# Tuning a nanobody against a GntR family regulator

The surface this nanobody covers is mostly helical, with acidic and basic side chains set among small hydrophobic patches and a loop alongside. It belongs to a GntR family transcriptional regulator from Sphingobacteriaceae, possibly a single domain of it.

Target: MFPYKNVINIDKDSKMAVYIQIANAIVNGIRNGTLKAGTHLPGSRELARILSVHRKTVIAAYDELDAQGWINIFPRRYVAVSERIPSLNPRKWNPQTA

Starting nanobody: QVQLQESGGGLVQPGGSLRLSCAASGFVDDITRMRWYRQAPGEEREFVAFITRFSGYTNYADSVKGRFTISRDNGKNTLYLQMNSLKPEDTAVYFCVARDFDADDSWGQGTQVTVSS

The two are predicted to dock like this:
């Protein structure tokens, strides 16, 4: 099991939004192979409890990860690492585009 | 739960521009992602563009990249699609779509865009 609490080190004093910190940590786990394709992630309520953050923050992270092809959200069922990991340059993971 | 109303469609000549709007009402705080789809007569609905609520990450279908720009007004819960260099193949009904926290989609009624001489 991926050790979400130990790997996702949230810094609430950082300039980086917490949902981006969560998303970055999950991307790093995918890139380094500790989160394998098809691995189920906790539901948003469960991860929020593990990380002591609001559920909205986890939803934001999950939506960014899904939007950029790192995970798949299956409504009312589960969330999983994508079977097709993006071929994007690892240094170009950037959730901010507006 | 979320209600969507598109506007701004119309008739325009090739090379022209239009700006579509989509006003969201109801449970708008539950929206995570907004999208535009289009459907030409006798064809399936085609993805056009999306924008994520929190970071504003955007993505476009290849057929519209460089010509269309998706955006939103943070204060008014309004989605926009700026369409430039319009071509006859852009003729379609354009739909606004909102995804909520449960990843369920709500669809607008659509607005007609016609590109013709």

Binding outcomes here are computed from predicted structures, and neither is measured. Each variant is built on and compared with the incumbent, the best design so far. Numbering is sequential along each chain, without an antibody scheme, and all mutations are in the nanobody.

## 1. Y57V, F101Q and A103G

Y57 in CDR2 rests on the target's A67 and Q68, while in CDR3, F101 meets K56 and I59, and A103 meets P75. Do these mutations diminish predicted binding?

Yes, greatly, and no reliable pose emerges. All three remove hydrophobic surface, but their effects cannot be separated.

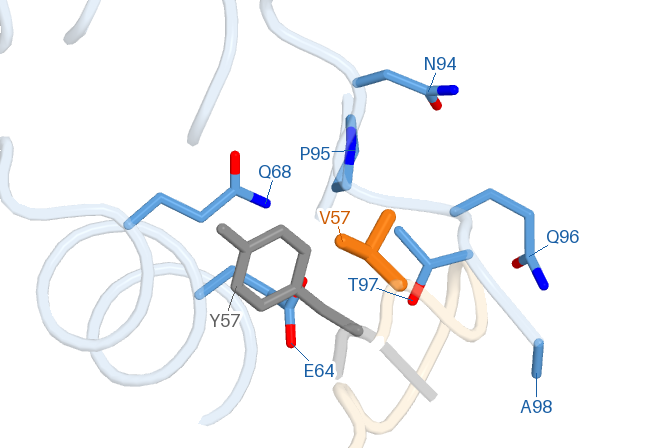
Y57V, overlaid on the earlier pose near E64 and Q68, with the old side chain gray, the new one orange and target residues blue. The close-ups each come from a single predicted structure, whose polar contacts are dashed; the description keeps to bonds found in a majority of the models.

## 2. T52Y

T52 in CDR2 hydrogen-bonds to the target's E64. True or false: the T52Y variant is predicted to bind less tightly than the incumbent?

True, far less tightly, with no dependable placement. Tyrosine is probably too bulky here.

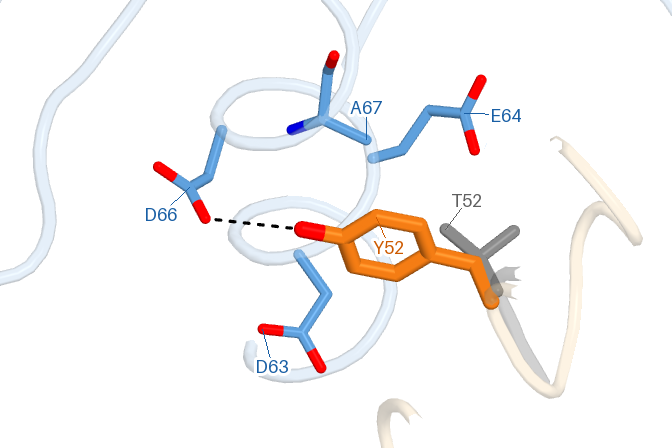
T52Y with target residues D63, E64, D66 and A67.

## 3. D104R

D104 in CDR3 forms a salt bridge with the target's R76. Which has the tighter predicted binding, D104R or the incumbent?

The variant, which becomes the incumbent. R104 makes no consistent target contact, but nearby D102 gains a backbone hydrogen bond to R76. The loop may settle better, outweighing the lost bridge.

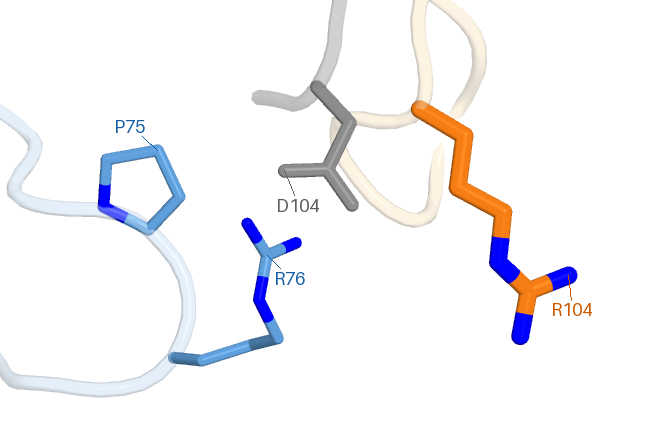
D104R beside the target's P75 and R76.

## 4. T52S, F54I and F101M

T52 now only grazes the target's D63, E64 and A67. F54 in CDR2 lies against Y19 and A60, and F101 against K56 and I59. Is modelled binding diminished in this variant?

Yes, sharply, and the pose becomes uncertain. Losing both aromatic rings could be responsible, though no mutation is isolated.

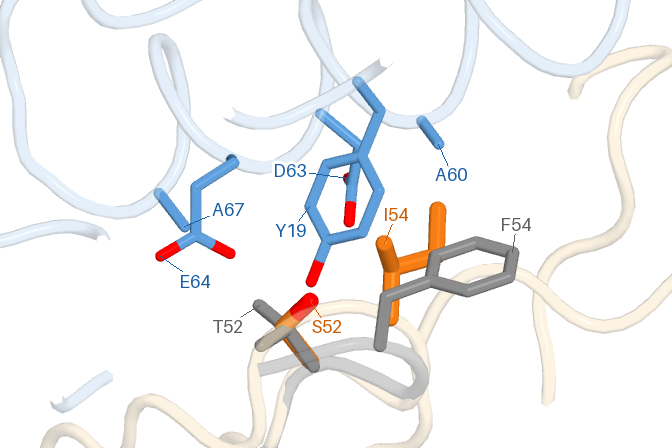
F54I and T52S, overlaid on the earlier pose near Y19, A60 and E64.

## 5. T32S, R33A and F54I

In CDR1, T32 brushes the target's I59 and D63. R33 forms salt bridges with D63 and D66, hydrogen-bonds to D63's backbone and touches A67. F54 covers Y19 and A60. True or false: this variant's predicted binding is weaker?

True, much weaker, with no credible pose. Alanine cannot replace arginine's charge pairing, but the other mutations may contribute.

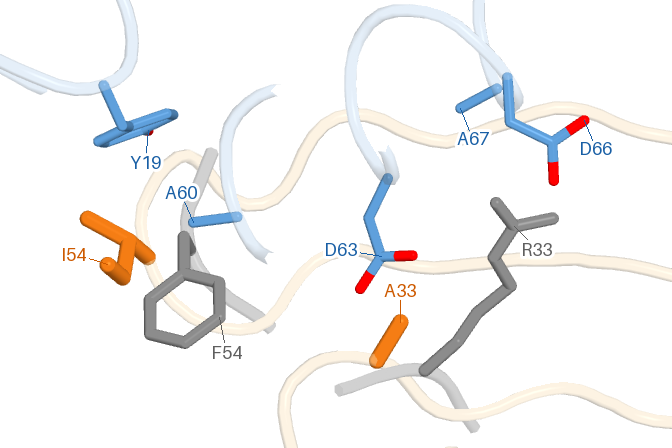
R33A and F54I with the target's Y19, A60, D63 and D66.

## 6. F50Y

F50 in CDR2 sits against the target's A67. Which is expected to bind more tightly, F50Y or the incumbent?

The incumbent. Y50 keeps the packing and adds a hydrogen bond to A67's backbone, so the contacts don't explain the loss. Burying a hydroxyl may cost more than the bond repays.

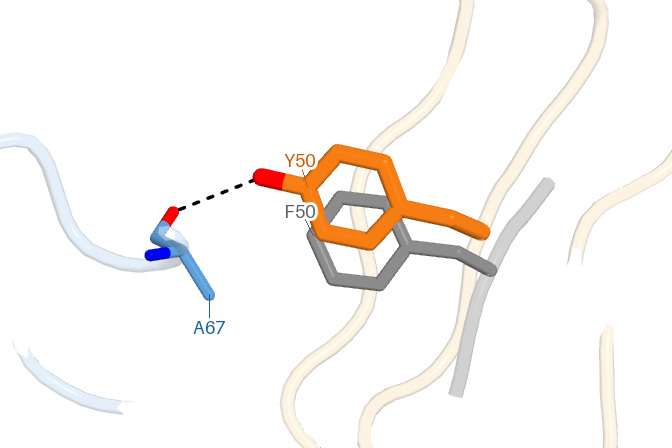
F50Y next to the target's A67.

## 7. R33K

R33 engages the target's D63, D66 and A67. Does lysine here diminish predicted binding?

Yes, severely, leaving no trustworthy pose. Charge alone seems insufficient: arginine's longer reach and broad guanidinium group probably let it hold both aspartates.

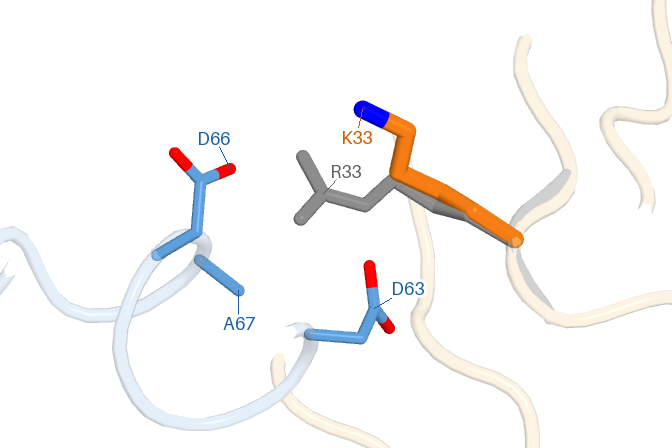
R33K, overlaid on the earlier pose beside D63, D66 and A67.

## 8. F54I

This time F54, which contacts the target's Y19 and A60, changes alone. True or false: the variant binds less tightly in the model?

True, by a wide margin, and its placement is uncertain. Branched isoleucine likely cannot substitute for a flat ring. This mutation could by itself account for variants 4 and 5.

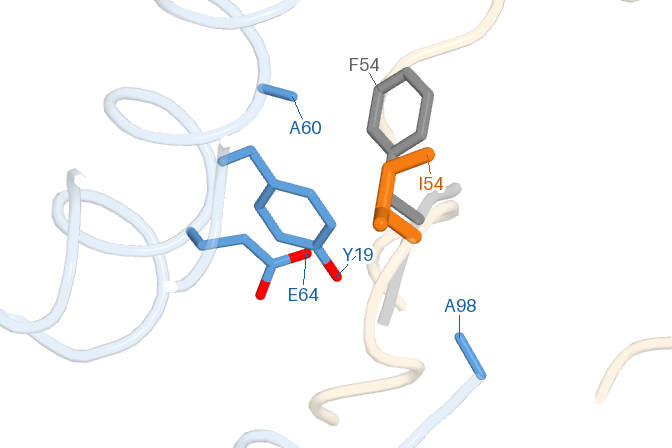
F54I near the target's Y19, A60 and E64.

## 9. D102E

D102 hydrogen-bonds through the backbone to the target's R76. Which is predicted to bind more tightly, D102E or the incumbent?

Neither; they look about equivalent, so D102 stays. E102 keeps that bond and adds a salt bridge to the target's R55, perhaps too exposed to water to matter much.

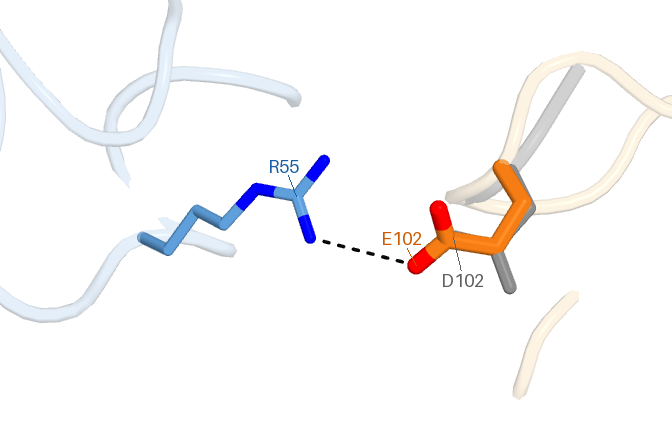
D102E with the target's R55.

## 10. F101I

F101 lies across the target's K56 and I59. Is computed binding diminished in the F101I variant?

Yes. I101 keeps I59 but loses K56, and D102's bond to R76 disappears. The shorter side chain probably supports CDR3 less well.

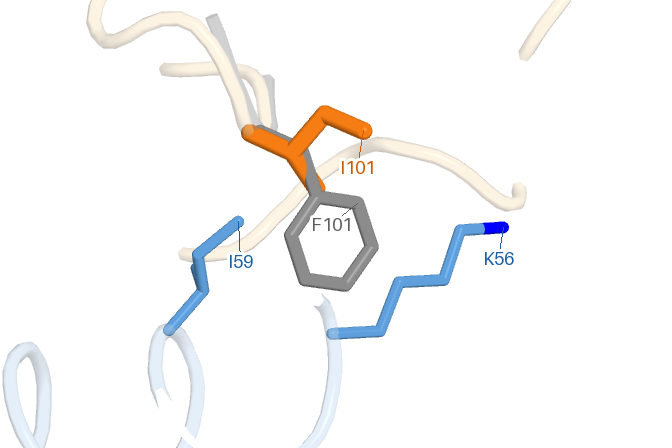
F101I beside the target's K56 and I59.

## 11. S55P

S55 in CDR2 hydrogen-bonds to the target's E64. True or false: S55P weakens predicted binding?

True, drastically, and the nanobody finds no convincing pose. Proline lacks the hydroxyl and restricts the backbone, and either could matter.

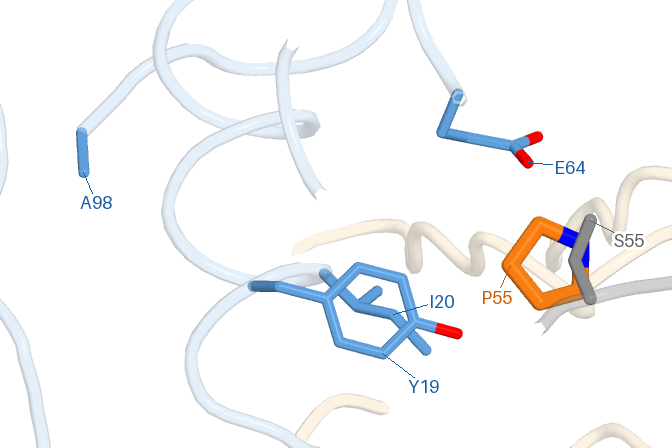
S55P near the target's Y19, I20 and E64.

## 12. R99F

R99 in CDR3 pairs with the target's D66 in the starting design but only skims P75 in the incumbent. Which should bind more tightly in the model, R99F or the incumbent?

The incumbent, by far; the variant has no reliable pose. So faint a contact doesn't explain this. R99 may shape the loop or complement nearby acidic residues.

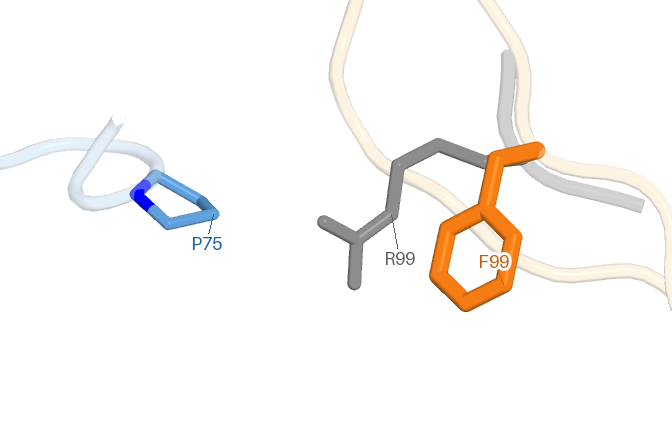
R99F with the target's P75.

## 13. F101L

Leucine now replaces the ring that meets the target's K56 and I59. Is predicted binding diminished?

Yes, heavily, with no dependable pose. Together with F101I, this suggests that the site needs a ring's shape as well as hydrophobicity.

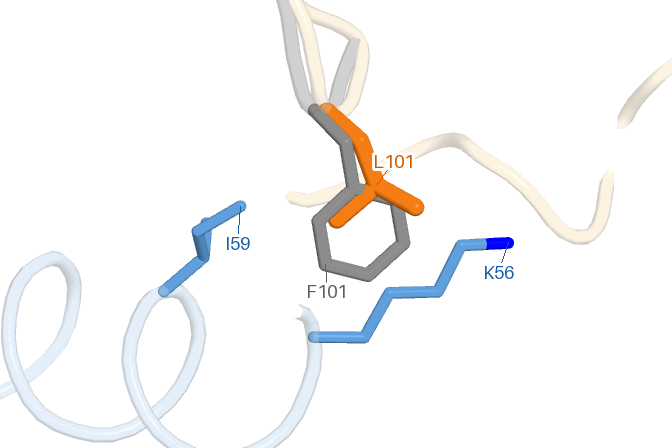
F101L, overlaid on the earlier pose by K56 and I59.

## 14. T32I

T32 makes only glancing contact with the target's I59 and D63. True or false: T32I is expected to bind less tightly?

False; it is predicted to bind more tightly and becomes the incumbent. I32 packs against D63, plausibly filling space that threonine leaves open.

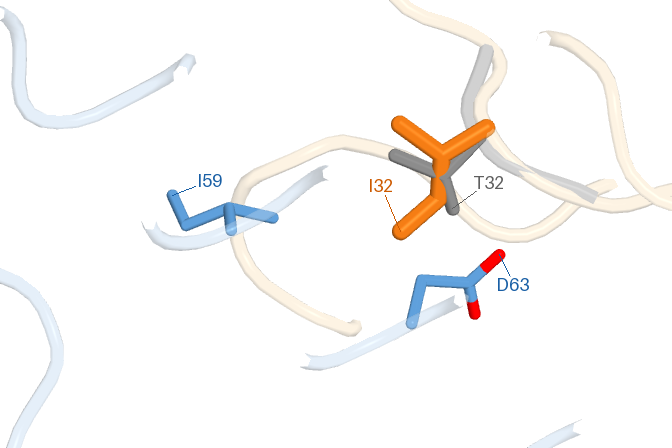
T32I beside the target's I59 and D63.

## 15. T52V, F54L and S55Q

In this incumbent, T52 and S55 hydrogen-bond to the target's E64, and S55 also touches Q96. F54 rests on Y19 and A60, with a backbone hydrogen bond to the target's A98. Which has the tighter modelled binding, variant or incumbent?

The incumbent, by a long way; the variant cannot be placed with confidence. The hydroxyls and the ring go together, so the cause is unresolved.

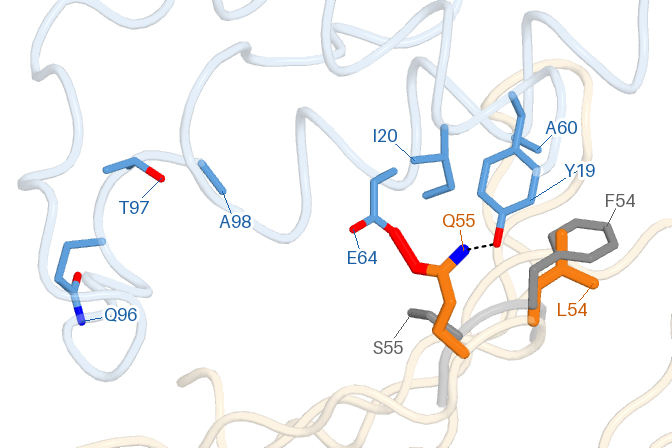
S55Q and F54L near the target's Y19, A60, E64 and Q96.

## 16. Y57R, F101Y and A103L

Y57 lies on the target's A67 and Q68, and F101 on K56 and I59. A103 touches P75 and has a backbone hydrogen bond to R76. Does this variant diminish predicted binding?

No, it greatly enhances it, giving a new incumbent. The pose shifts, the new residues keep those contacts, and R57 adds a salt bridge to E64. That bridge, the retained ring and a larger side chain against P75 could each help, but none is tested alone.

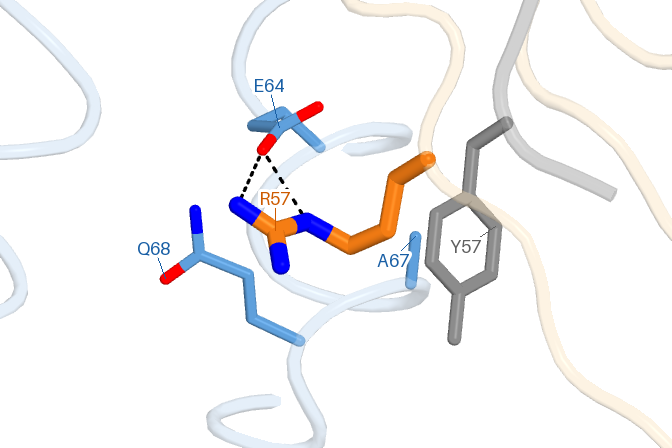
Y57R with the target's E64, A67 and Q68.

## 17. F50P

F50 still rests on the target's A67. True or false: F50P is predicted to bind less tightly?

True, far less. P50 hardly reaches A67, and the pose moves. R99 regains its bridge to D66, but the nanobody's D30 loses one to K56, R57 leaves A67, and D102 loses its bond to R76. The ring probably helps set the docking angle.

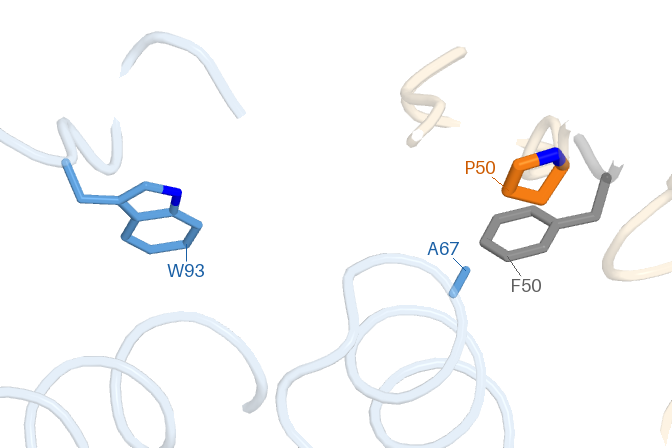
F50P near the target's A67 and W93.

## What this target wants

Variant 16 is the best overall, carrying T32I, Y57R, F101Y, A103L and D104R. Its modelled interface is confident, and its predicted binding is far better than the starting design's.

Final nanobody: QVQLQESGGGLVQPGGSLRLSCAASGFVDDIIRMRWYRQAPGEEREFVAFITRFSGRTNYADSVKGRFTISRDNGKNTLYLQMNSLKPEDTAVYFCVARDYDLRDSWGQGTQVTVSS

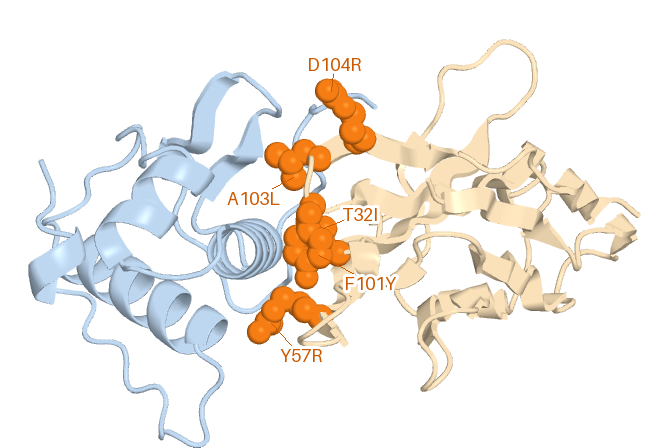
The final complex, with the target pale blue, the nanobody pale orange and side chains that differ from the start as orange spheres.

The predictions favor aromatic rings on the target's hydrophobic patches: F50 on A67, F54 on Y19 and A60, and phenylalanine or tyrosine at 101 on K56 and I59. Along the acidic stretch, they favor R33 pairing with D63 and D66, I32 packing on D63, and small hydroxyl side chains at 52 and 55 near E64. R57, also facing E64, and L103, against P75, are supported only as a set with Y101.

Around the target's R76, the predictions favor backbone hydrogen bonds from positions 102 and 103. Either acidic residue serves at 102, and arginine beats aspartate at 104, even though it ends up against R76's like charge.

They argue against aliphatic replacements for the rings, lysine at 33, tyrosine at 50 or 52, proline at 50 or 55, and phenylalanine in place of R99. An added hydrogen bond or salt bridge does not by itself promise tighter predicted binding.